The starting design is a 121-residue nanobody (VHH) directed at a DUF4926 domain-containing protein from a Phycisphaerales bacterium.

Target sequence: MLKEHDVVTAIVNVPAEGLLAGDVGAVVHCYPEGDVYEVDFLDEQGRHKCVATLTGQQVMRLNLVSLSA

Starting nanobody: QVQLVESGGGLVQAGGSLRLSCAASGFTSDVWRMEWYRQAPGKEREGVARIESIGHGTRYADSVKGRFTISRDNAKNTVYLQMNSLKPEDTAVYYCNVPYPGGGYTIEHYWGQGTQVTVSA

The predicted pose of the binder on its target:
């Protein structure tokens, strides 16, 4: 299960949202009804791209602490 | 119970304006995205416009850019579609749509009943 403020990457393309696998976003809402989230995606320049309604199967949490070491 | 209620449709002459409303109720969480679709007789339903609750993100079909404006009132959970410079080609039933969890690991699209817009030449 993901939490608000988790940084995630899309792991599949989501054409309806214009998202490609590898796009990075942050979880902004976790629905109590299931494994569904609102994810705020950024473009490569860090500007707002879209907020998408996605399942936990469409994204993966990134561990940014390990990357910064 | 989830309910989406569209209003504001009607008959208007070409070049005229209409403002559609869609009030959302019965959702247990905030509504994060609201969308307008339309369907003309004999045609497939097509996306018209959408608005996000953050980032003020809006998107429009190419056929309506510059003529239609989507907006929302977050306090009322209501989305609006201001339609200016209407053309006969805009004649359709206009539907409000909200993507929302359907239970488990599914996303469903909740639809309103639709409101008829008719643009006479």
């Amino acid at each position: 299960m993901l939490k608000e403020h988790d940084v995630v990457t899309a792991i599949v393309n989501v054409p309806a949202e214009g998202l490609l696998a590898g796009d990075v976003g942050a979880v902004v809402h976790c629905y109590p009804e299931g494994d569904v989230y609102e994810v705020d995606f950024l473009d490569e320049q860090g500007r707002h791209k879209c907020v998408a309604t996605l399942t936990g199967q469409q994204v993966m949490r990134l561990n940014l602490v390990s990357l910064s070491a | 119970q989830v309910q989406l209620v569209e209003s504001g449709g009607g008959l208007v002459q070409a070049g005229g304006s209409l403002r559609l409303s869609c009030a959302a109720s019965g959702f247990t969480s905030d509504v994060w995205r609201m969308e307008w679709y339309r369907q003309a007789p004999g045609k497939e339903r097509e996306g018209v416009a959408r608005i996000e609750s953050i980032g003020h993100g809006t998107r429009y079909a190419d056929s309506v850019k510059g003529r239609f404006t989507i907006s929302r009132d977050n306090a009322k959970n209501t989305v609006y579609l201001q339609m200016n410079s209407l053309k006969p080609e805009d004649t359709a039933v206009y539907y409000c749509n909200v993507p929302y969890p359907g239970g488990g690991y599914t996303i469903e699209h909740y639809w309103g009943q639709g409101t008829q817009v008719t643009v006479s030449a």

Numbering is sequential along each chain, not by an antibody scheme. The nanobody lies across several target strands and the loop from Tyr31 to Asp35. CDR1 reaches target Val28, His29, Tyr31, Glu33 and Glu38, while CDR2 meets target Glu17, His48 and Val51. CDR3 follows the loop and extends to target Val36 and Thr53 through Thr55. All structures and binding outcomes here are predictions from modeled complexes, not measurements.

Mutations are always in the binder, and each mutant is compared with the parent sequence, the best design up to that point.

Does Thr28→Lys/Tyr105→Thr cost us anything in predicted binding to the target? In CDR1, Thr28 hydrogen-bonds to target Glu33; in CDR3, Tyr105 rests against target Asp35.

Result: No, predicted binding improves, and this mutant becomes the parent sequence. Lys28 only grazes target Glu33, while Thr105 touches target Asp35 and Gln57. Binder Tyr100 and Pro101 also settle against target Glu33. A closer fit along the loop may explain the gain, but neither mutation can be credited alone.

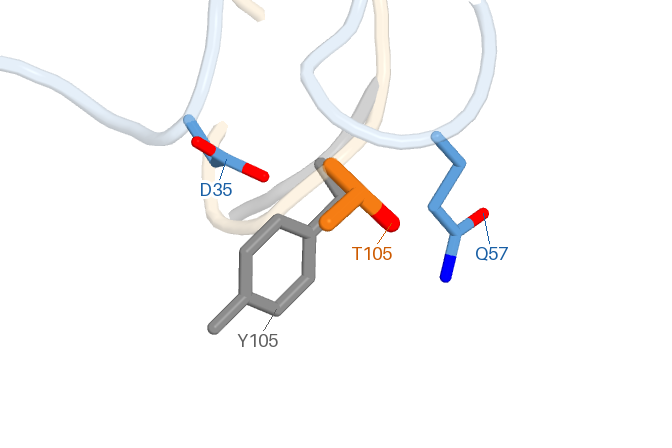
Tyr105→Thr beside target Asp35 and Gln57, with the old side chain gray, the new one orange and target residues blue. Only one of the repeated predictions is pictured each time, with dashes for its possible hydrogen bonds; a bond that most other predictions lack is treated as absent in the text.

Does the Glu52→Tyr/Tyr100→Lys/Ile107→His mutant lose predicted affinity for the target? Glu52 in CDR2 hydrogen-bonds to target His48 and the Val51 backbone. In CDR3, Tyr100 contacts target Tyr31 and Glu33, and Ile107 covers target Val36, Thr53, Leu54 and Thr55.

Result: Yes, predicted affinity falls, and the parent stays. The model cannot place the mutant reliably, so the cause is unresolved, though both CDR3 mutations make packing side chains more polar.

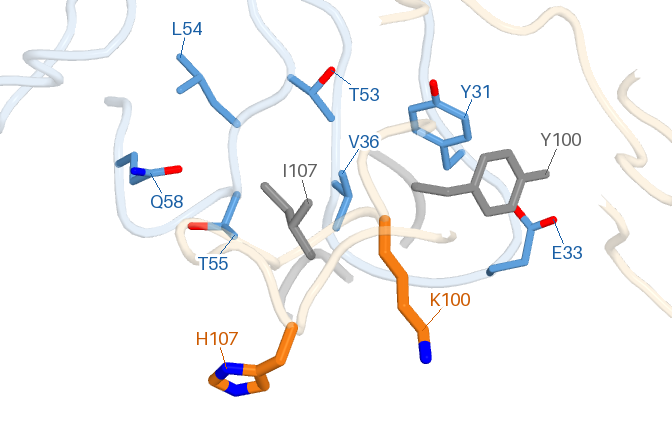
Ile107→His and Tyr100→Lys, laid onto the earlier pose, near target Tyr31, Glu33, Val36 and Thr53 through Thr55.

True or false: the Ile107→Val mutant is predicted to bind less tightly than the parent sequence. The mutation trims a methyl group from the side chain covering target Val36 and Thr53 through Thr55.

Result: False; predicted binding is roughly equal, and the parent keeps Ile107. Valine no longer reaches target Thr55 but retains the rest of the patch, probably because it too is branched and hydrophobic.

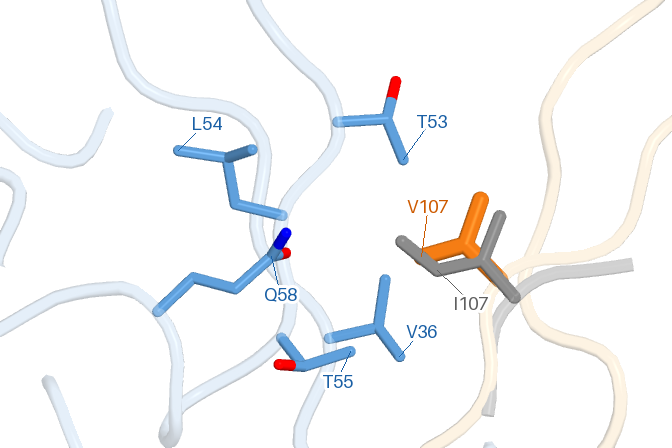
Ile107→Val beside target Val36, Thr53, Leu54 and Thr55.

Were the binder to carry Tyr100→Phe, how would it fare against the parent? Tyr100 lies against target Tyr31 and Glu33 and hydrogen-bonds to the latter.

Result: It is predicted to do better, and Phe100 is carried forward. The ring keeps both neighbors but loses the hydrogen bond. Binder Ser29 now bonds to target Glu33 through its side chain and backbone, so removing the hydroxyl may free that glutamate for a better partner.

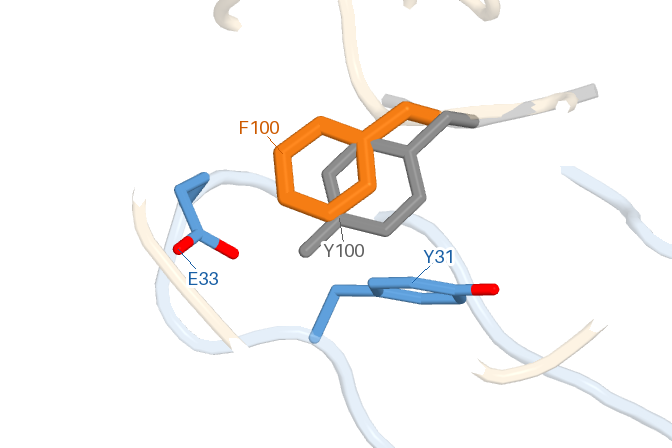
Tyr100→Phe beside target Tyr31 and Glu33.

Does Arg50→Val/Phe100→Tyr/Thr105→Tyr cost any predicted binding? Arg50, in CDR2, forms a salt bridge with target Glu17 and bonds to the target's Val51 backbone. Phe100 touches target Tyr31 and Glu33, and Thr105 touches target Asp35 and Gln57.

Result: Yes, the predicted loss is large, and the parent stays. No dependable complex emerges. Valine cannot make arginine's polar contacts, but the other mutations undo parts of earlier improvements and could also be responsible.

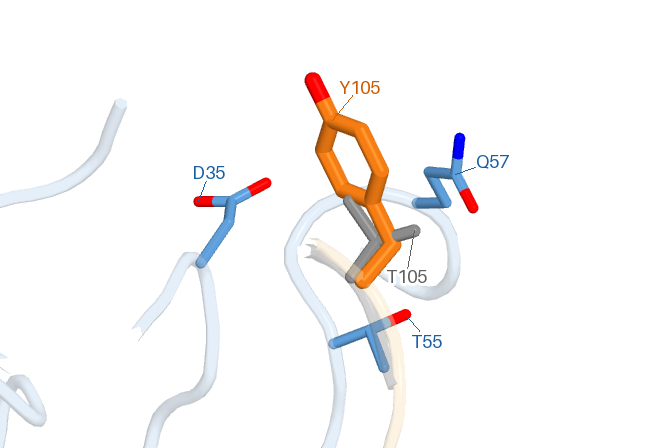
Thr105→Tyr near target Asp35, Thr55 and Gln57.

Does the Glu52→Arg mutant lose modeled affinity? In the current parent, Glu52 touches target Val51 and sits near the like charge of target Glu38.

Result: Yes, predicted affinity drops, so Glu52 stays. Arginine keeps the Val51 contact and forms a salt bridge with target Asp40. However, binder Arg59 loses its bridge to target Glu17, and binder His56 and Thr105 lose contacts too. The longer side chain may unsettle more than its new charge pair repays.

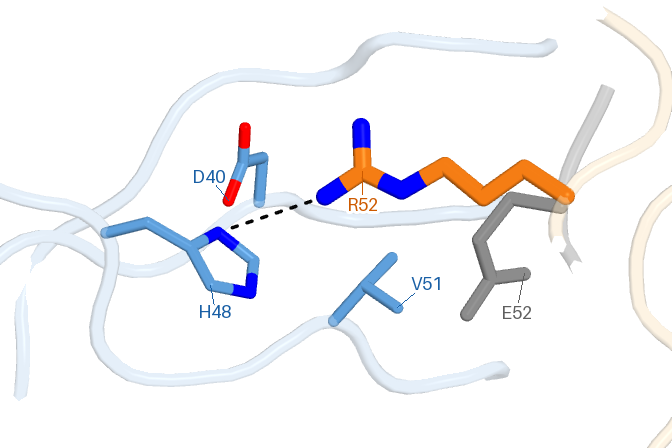
Glu52→Arg near target Asp40, His48 and Val51.

True or false: the Gly104→Tyr mutant is expected to bind less tightly than the parent. Gly104, in CDR3, makes a backbone-to-backbone hydrogen bond with target Asp35.

Result: False; it is predicted to bind more tightly and becomes the parent. Tyr104 keeps the backbone bond and adds contact with target Gly34. Glycine leaves the target backbone exposed, and covering it with a ring plausibly outweighs the contacts that binder Thr105 and Arg59 give up.

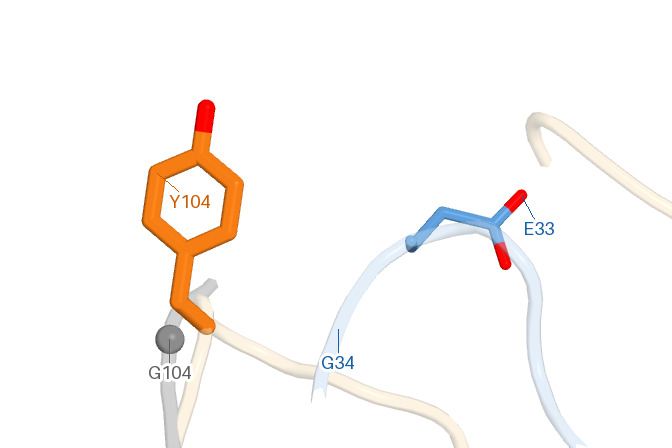
Gly104→Tyr beside target Glu33 and Gly34.

How would a binder carrying Glu52→Met/Ile107→Val fare against the parent? Glu52 leans on target Val51, and Ile107 spans target Val36 and Thr53 through Thr55.

Result: It is expected to do worse and is set aside. Met52 still touches target Val51, while Val107 reaches only target Val36 and Thr53. Valine alone was neutral in an earlier parent, which casts suspicion on methionine, though the thinner packing at 107 may contribute.

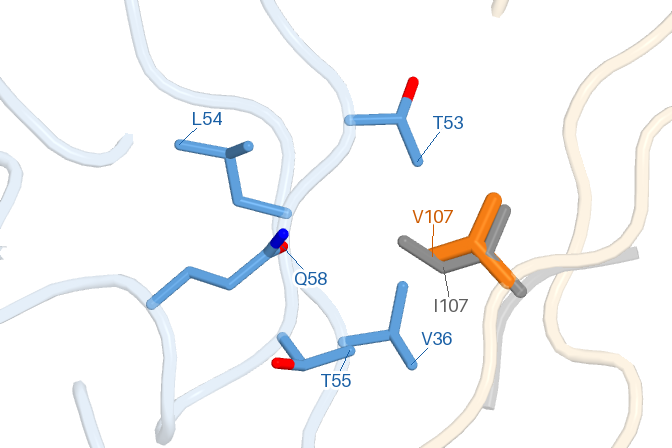
Ile107→Val near target Val36, Thr53, Leu54 and Thr55.

Does Glu52→Ser/Pro99→Gln/Ile107→Met cost us predicted binding? Glu52 contacts target Val51, Pro99 in CDR3 contacts target Thr53, and Ile107 occupies the patch around target Val36 and Leu54.

Result: Yes, predicted binding falls sharply, and the parent stands. The binder's placement is too uncertain to show why. Replacing a rigid proline and a branched isoleucine with flexible side chains could loosen CDR3.

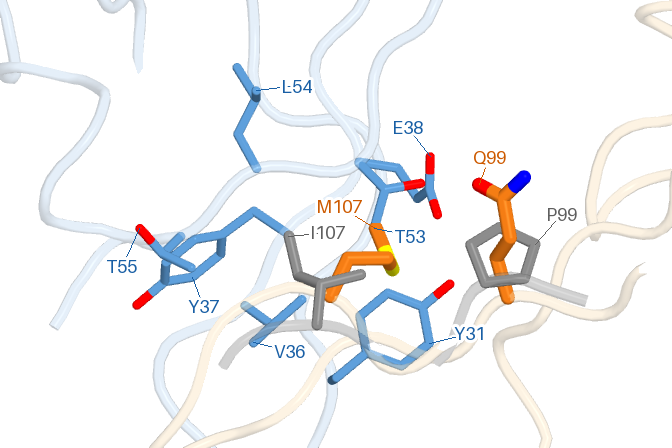
Ile107→Met and Pro99→Gln, laid onto the earlier pose, near target Tyr31, Val36 and Thr53 through Thr55.

Does the Ile107→Ser mutant lose computed affinity? It puts a small polar side chain where isoleucine covers target Val36 and Thr53 through Thr55.

Result: Yes, predicted affinity is far lower, so Ile107 stays. The model finds no convincing arrangement. Serine probably has too little nonpolar surface for this patch.

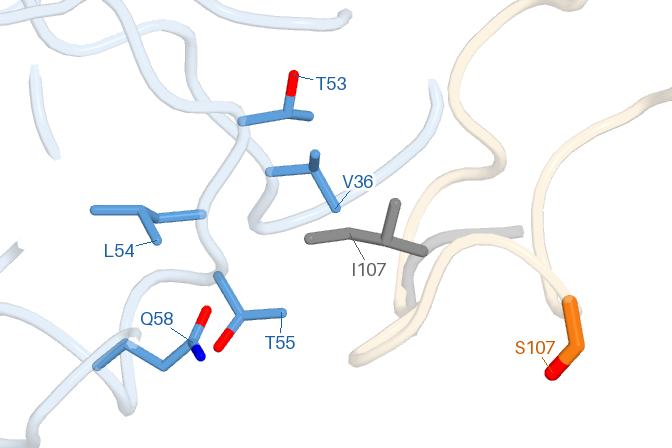
Ile107→Ser, laid onto the earlier pose, near target Val36, Thr53, Leu54 and Thr55.

True or false: the Lys28→Ile/Ser29→Thr mutant is predicted to bind less tightly than the parent. In CDR1, Lys28 touches target Glu33, while Ser29 hydrogen-bonds to that glutamate and lies against target Pro32.

Result: True, it is predicted to bind much less tightly and is dropped. Neither new residue keeps a steady hold on the target. Two adjacent branched side chains may fit poorly against the loop, though their effects cannot be separated.

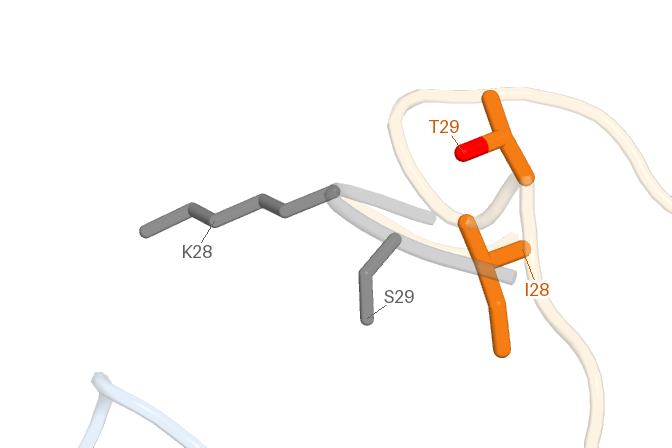
Ser29→Thr and Lys28→Ile, with the old binder laid onto the new pose and no target residues drawn.

Were the binder to carry Ser29→Asp/Gly103→Ser/Thr106→Pro, how would it fare? Ser29 engages target Pro32 and Glu33. In CDR3, Gly103 has no lasting target contact, and Thr106 only brushes target Val36 and Thr55.

Result: It is predicted to do far worse, leaving the parent unchanged. Asp29 turns to target His29 and Tyr31, Ser103 remains unengaged, and Pro106 touches target Thr55. Both Asp29 and binder Lys28 are now off target Glu33. Repulsion between the two acids is a plausible cause, although the CDR3 mutations may share the blame.

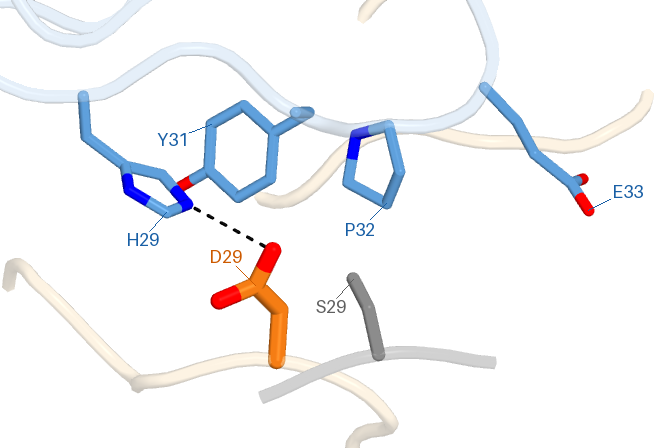
Ser29→Asp near target His29, Tyr31, Pro32 and Glu33.

Does Ile107→Thr cost any modeled binding? Threonine is smaller and more polar than the isoleucine on target Val36 and Thr53 through Thr55, but is similarly branched.

Result: Yes, predicted binding weakens, and Ile107 stays. Thr107 holds target Thr53 and Leu54 but loses Val36 and Thr55, and binder Arg50 loses its polar contacts. Since the similarly shaped valine was tolerated, the patch appears to need hydrophobicity as well as shape.

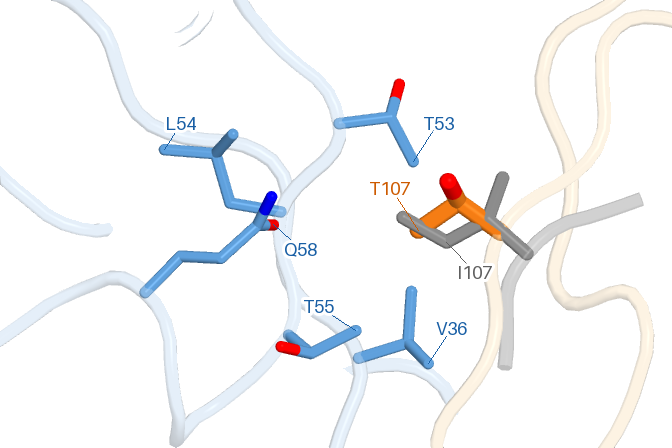
Ile107→Thr beside target Val36, Thr53, Leu54 and Thr55.

Does the Ser29→Thr/Asp30→Phe/Glu52→Lys mutant lose predicted affinity? Ser29 bonds to target Glu33, its CDR1 neighbor Asp30 just skims target Tyr31, and Glu52 touches target Val51.

Result: Yes, the predicted loss is large, and the parent is kept. Without a trustworthy complex, contacts cannot explain it. Both Thr29 and a positive charge at 52 have appeared in weaker mutants already, so Phe30 cannot be judged.

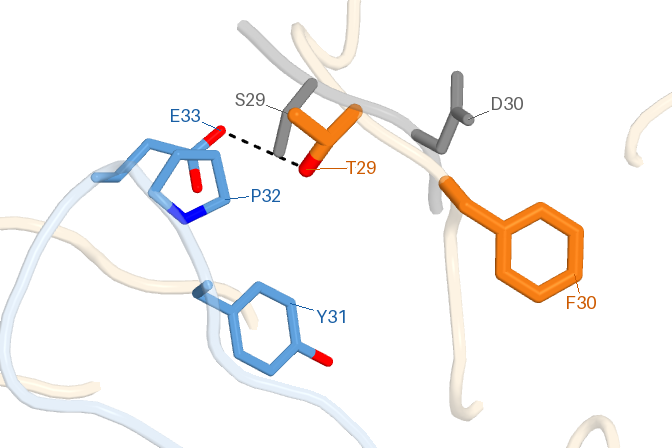
Ser29→Thr and Asp30→Phe near target Tyr31, Pro32 and Glu33.

True or false: the Ile107→Glu mutant is expected to bind less tightly than the parent. It introduces a charge where isoleucine meets target Val36 and Thr53 through Thr55.

Result: True, predicted binding is far weaker, and the mutation is discarded. No reliable binding mode appears. Burying a carboxylate against this uncharged patch would probably be costly.

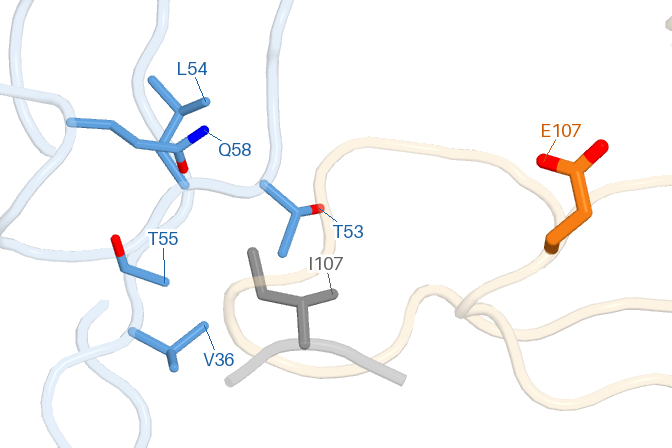
Ile107→Glu, laid onto the earlier pose, near target Val36, Thr53, Leu54 and Thr55.

How would a binder carrying Arg50→Lys/Pro99→Leu/Pro101→Met fare? Arg50 bonds to target Glu17 and Val51. In CDR3, Pro99 touches target Thr53, and Pro101 sits against target Tyr31, Glu33 and Val36.

Result: It is expected to do far worse, so the parent stays. Its position on the target is uncertain. The prolines may hold CDR3 in shape, something leucine and methionine cannot do, though neither replacement is tested alone.

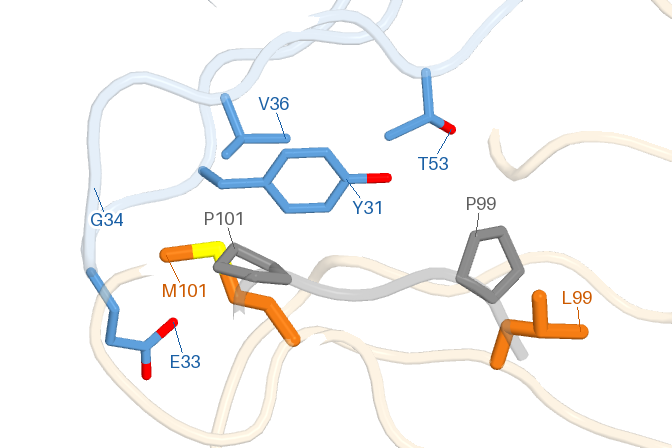
Pro101→Met and Pro99→Leu near target Tyr31, Glu33, Val36 and Thr53.

Does Lys28→Thr/Arg50→Lys/Ile107→Val cost us anything in computed binding? Lys28 touches target Glu33, Arg50 bonds to target Glu17 and Val51, and Ile107 covers target Val36 and Thr53 through Thr55.

Result: No, predicted binding improves, and all three mutations are carried forward. Thr28 touches and hydrogen-bonds to target Glu33, Lys50 makes no stable contact, and Val107 keeps target Val36, Thr53 and Leu54. Binder Arg33 and Arg59 gain contact with target Val51 and His48, respectively. The restored hydrogen bond may help, but no mutation is isolated. Arg50's salt bridge appears dispensable here.

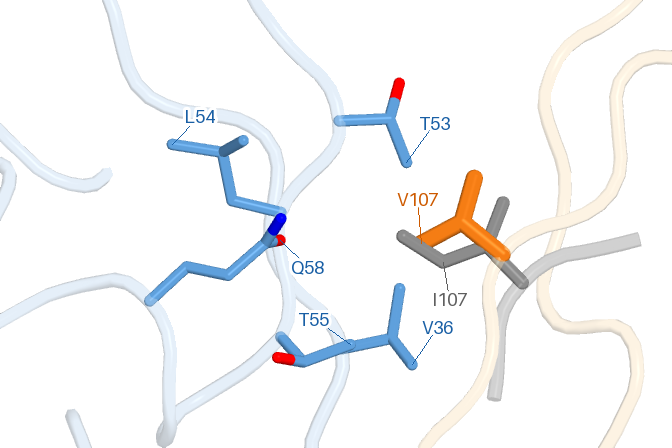
Ile107→Val beside target Val36, Thr53, Leu54 and Thr55.

Does the Phe100→Tyr mutant of this parent lose modeled affinity? It returns a hydroxyl to the ring lying against target Tyr31 and Glu33.

Result: Yes, predicted affinity falls steeply, and Phe100 stays. Tyr100 hydrogen-bonds to target Glu33 but no longer lies snugly against it. Binder Thr28 loses its packing there too, and binder Ser29 loses its backbone bond to that glutamate. As before, the hydroxyl seems to compete with CDR1.

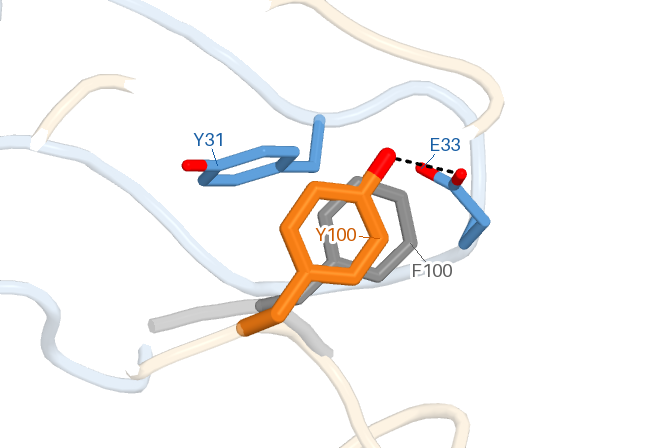
Phe100→Tyr beside target Tyr31 and Glu33.

True or false: the Phe100→Tyr/Tyr104→Gly mutant is predicted to bind less tightly than the parent. Phe100 contacts target Tyr31 and Glu33, while Tyr104 covers target Gly34 and Asp35 and bonds to the latter's backbone.

Result: True, it is predicted to bind far less tightly, and the parent stands. Tyr100 again bonds to target Glu33, and CDR1 loses packing against the loop. Gly104 only grazes the target and lacks the backbone bond. Tyr100 alone already causes a large predicted loss, so glycine's share is unclear.

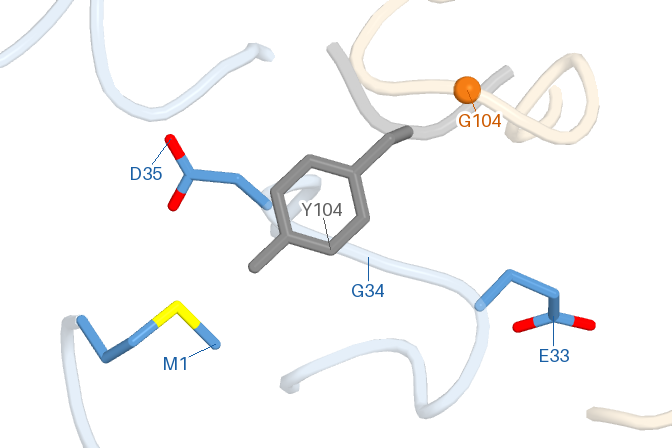
Tyr104→Gly near target Met1, Glu33, Gly34 and Asp35.

The best design overall carries Arg50→Lys/Tyr100→Phe/Gly104→Tyr/Tyr105→Thr/Ile107→Val, with Thr28 back as it began. It is predicted to bind far better than the starting design, through a confidently modeled interface.

Final nanobody: QVQLVESGGGLVQAGGSLRLSCAASGFTSDVWRMEWYRQAPGKEREGVAKIESIGHGTRYADSVKGRFTISRDNAKNTVYLQMNSLKPEDTAVYYCNVPFPGGYTTVEHYWGQGTQVTVSA

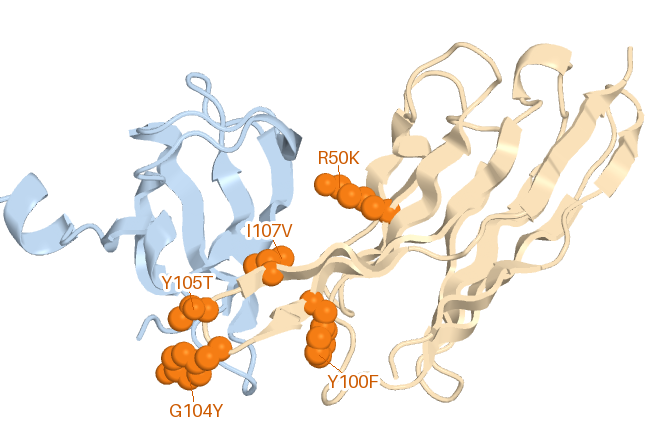
The final complex, with the target pale blue, the binder pale orange and side chains that differ from the start as orange spheres.

The predictions favor a binder that fits closely around the target's Tyr31 to Asp35 loop. That means small hydroxyl side chains, Thr28 and Ser29, bonding to target Glu33, a hydroxyl-free Phe100 beside target Tyr31, and Tyr104 covering target Gly34 and Asp35. On the strands, they favor a branched hydrophobic residue at binder position 107, valine or isoleucine, against target Val36, Thr53 and Leu54. Binder Pro99 and Pro101 appear worth keeping. Binder Trp32 and Arg33, never mutated, supply aromatic packing around target Val28 and Val51 and a salt bridge to target Glu38.

The predictions disfavor polar or charged residues at binder position 107, tyrosine at 100 and arginine at 52. Every mutant replacing Ser29 or Glu52 also fares worse, although most carry other mutations. A new hydrogen bond or salt bridge is not favored when it comes at the expense of the surrounding fit.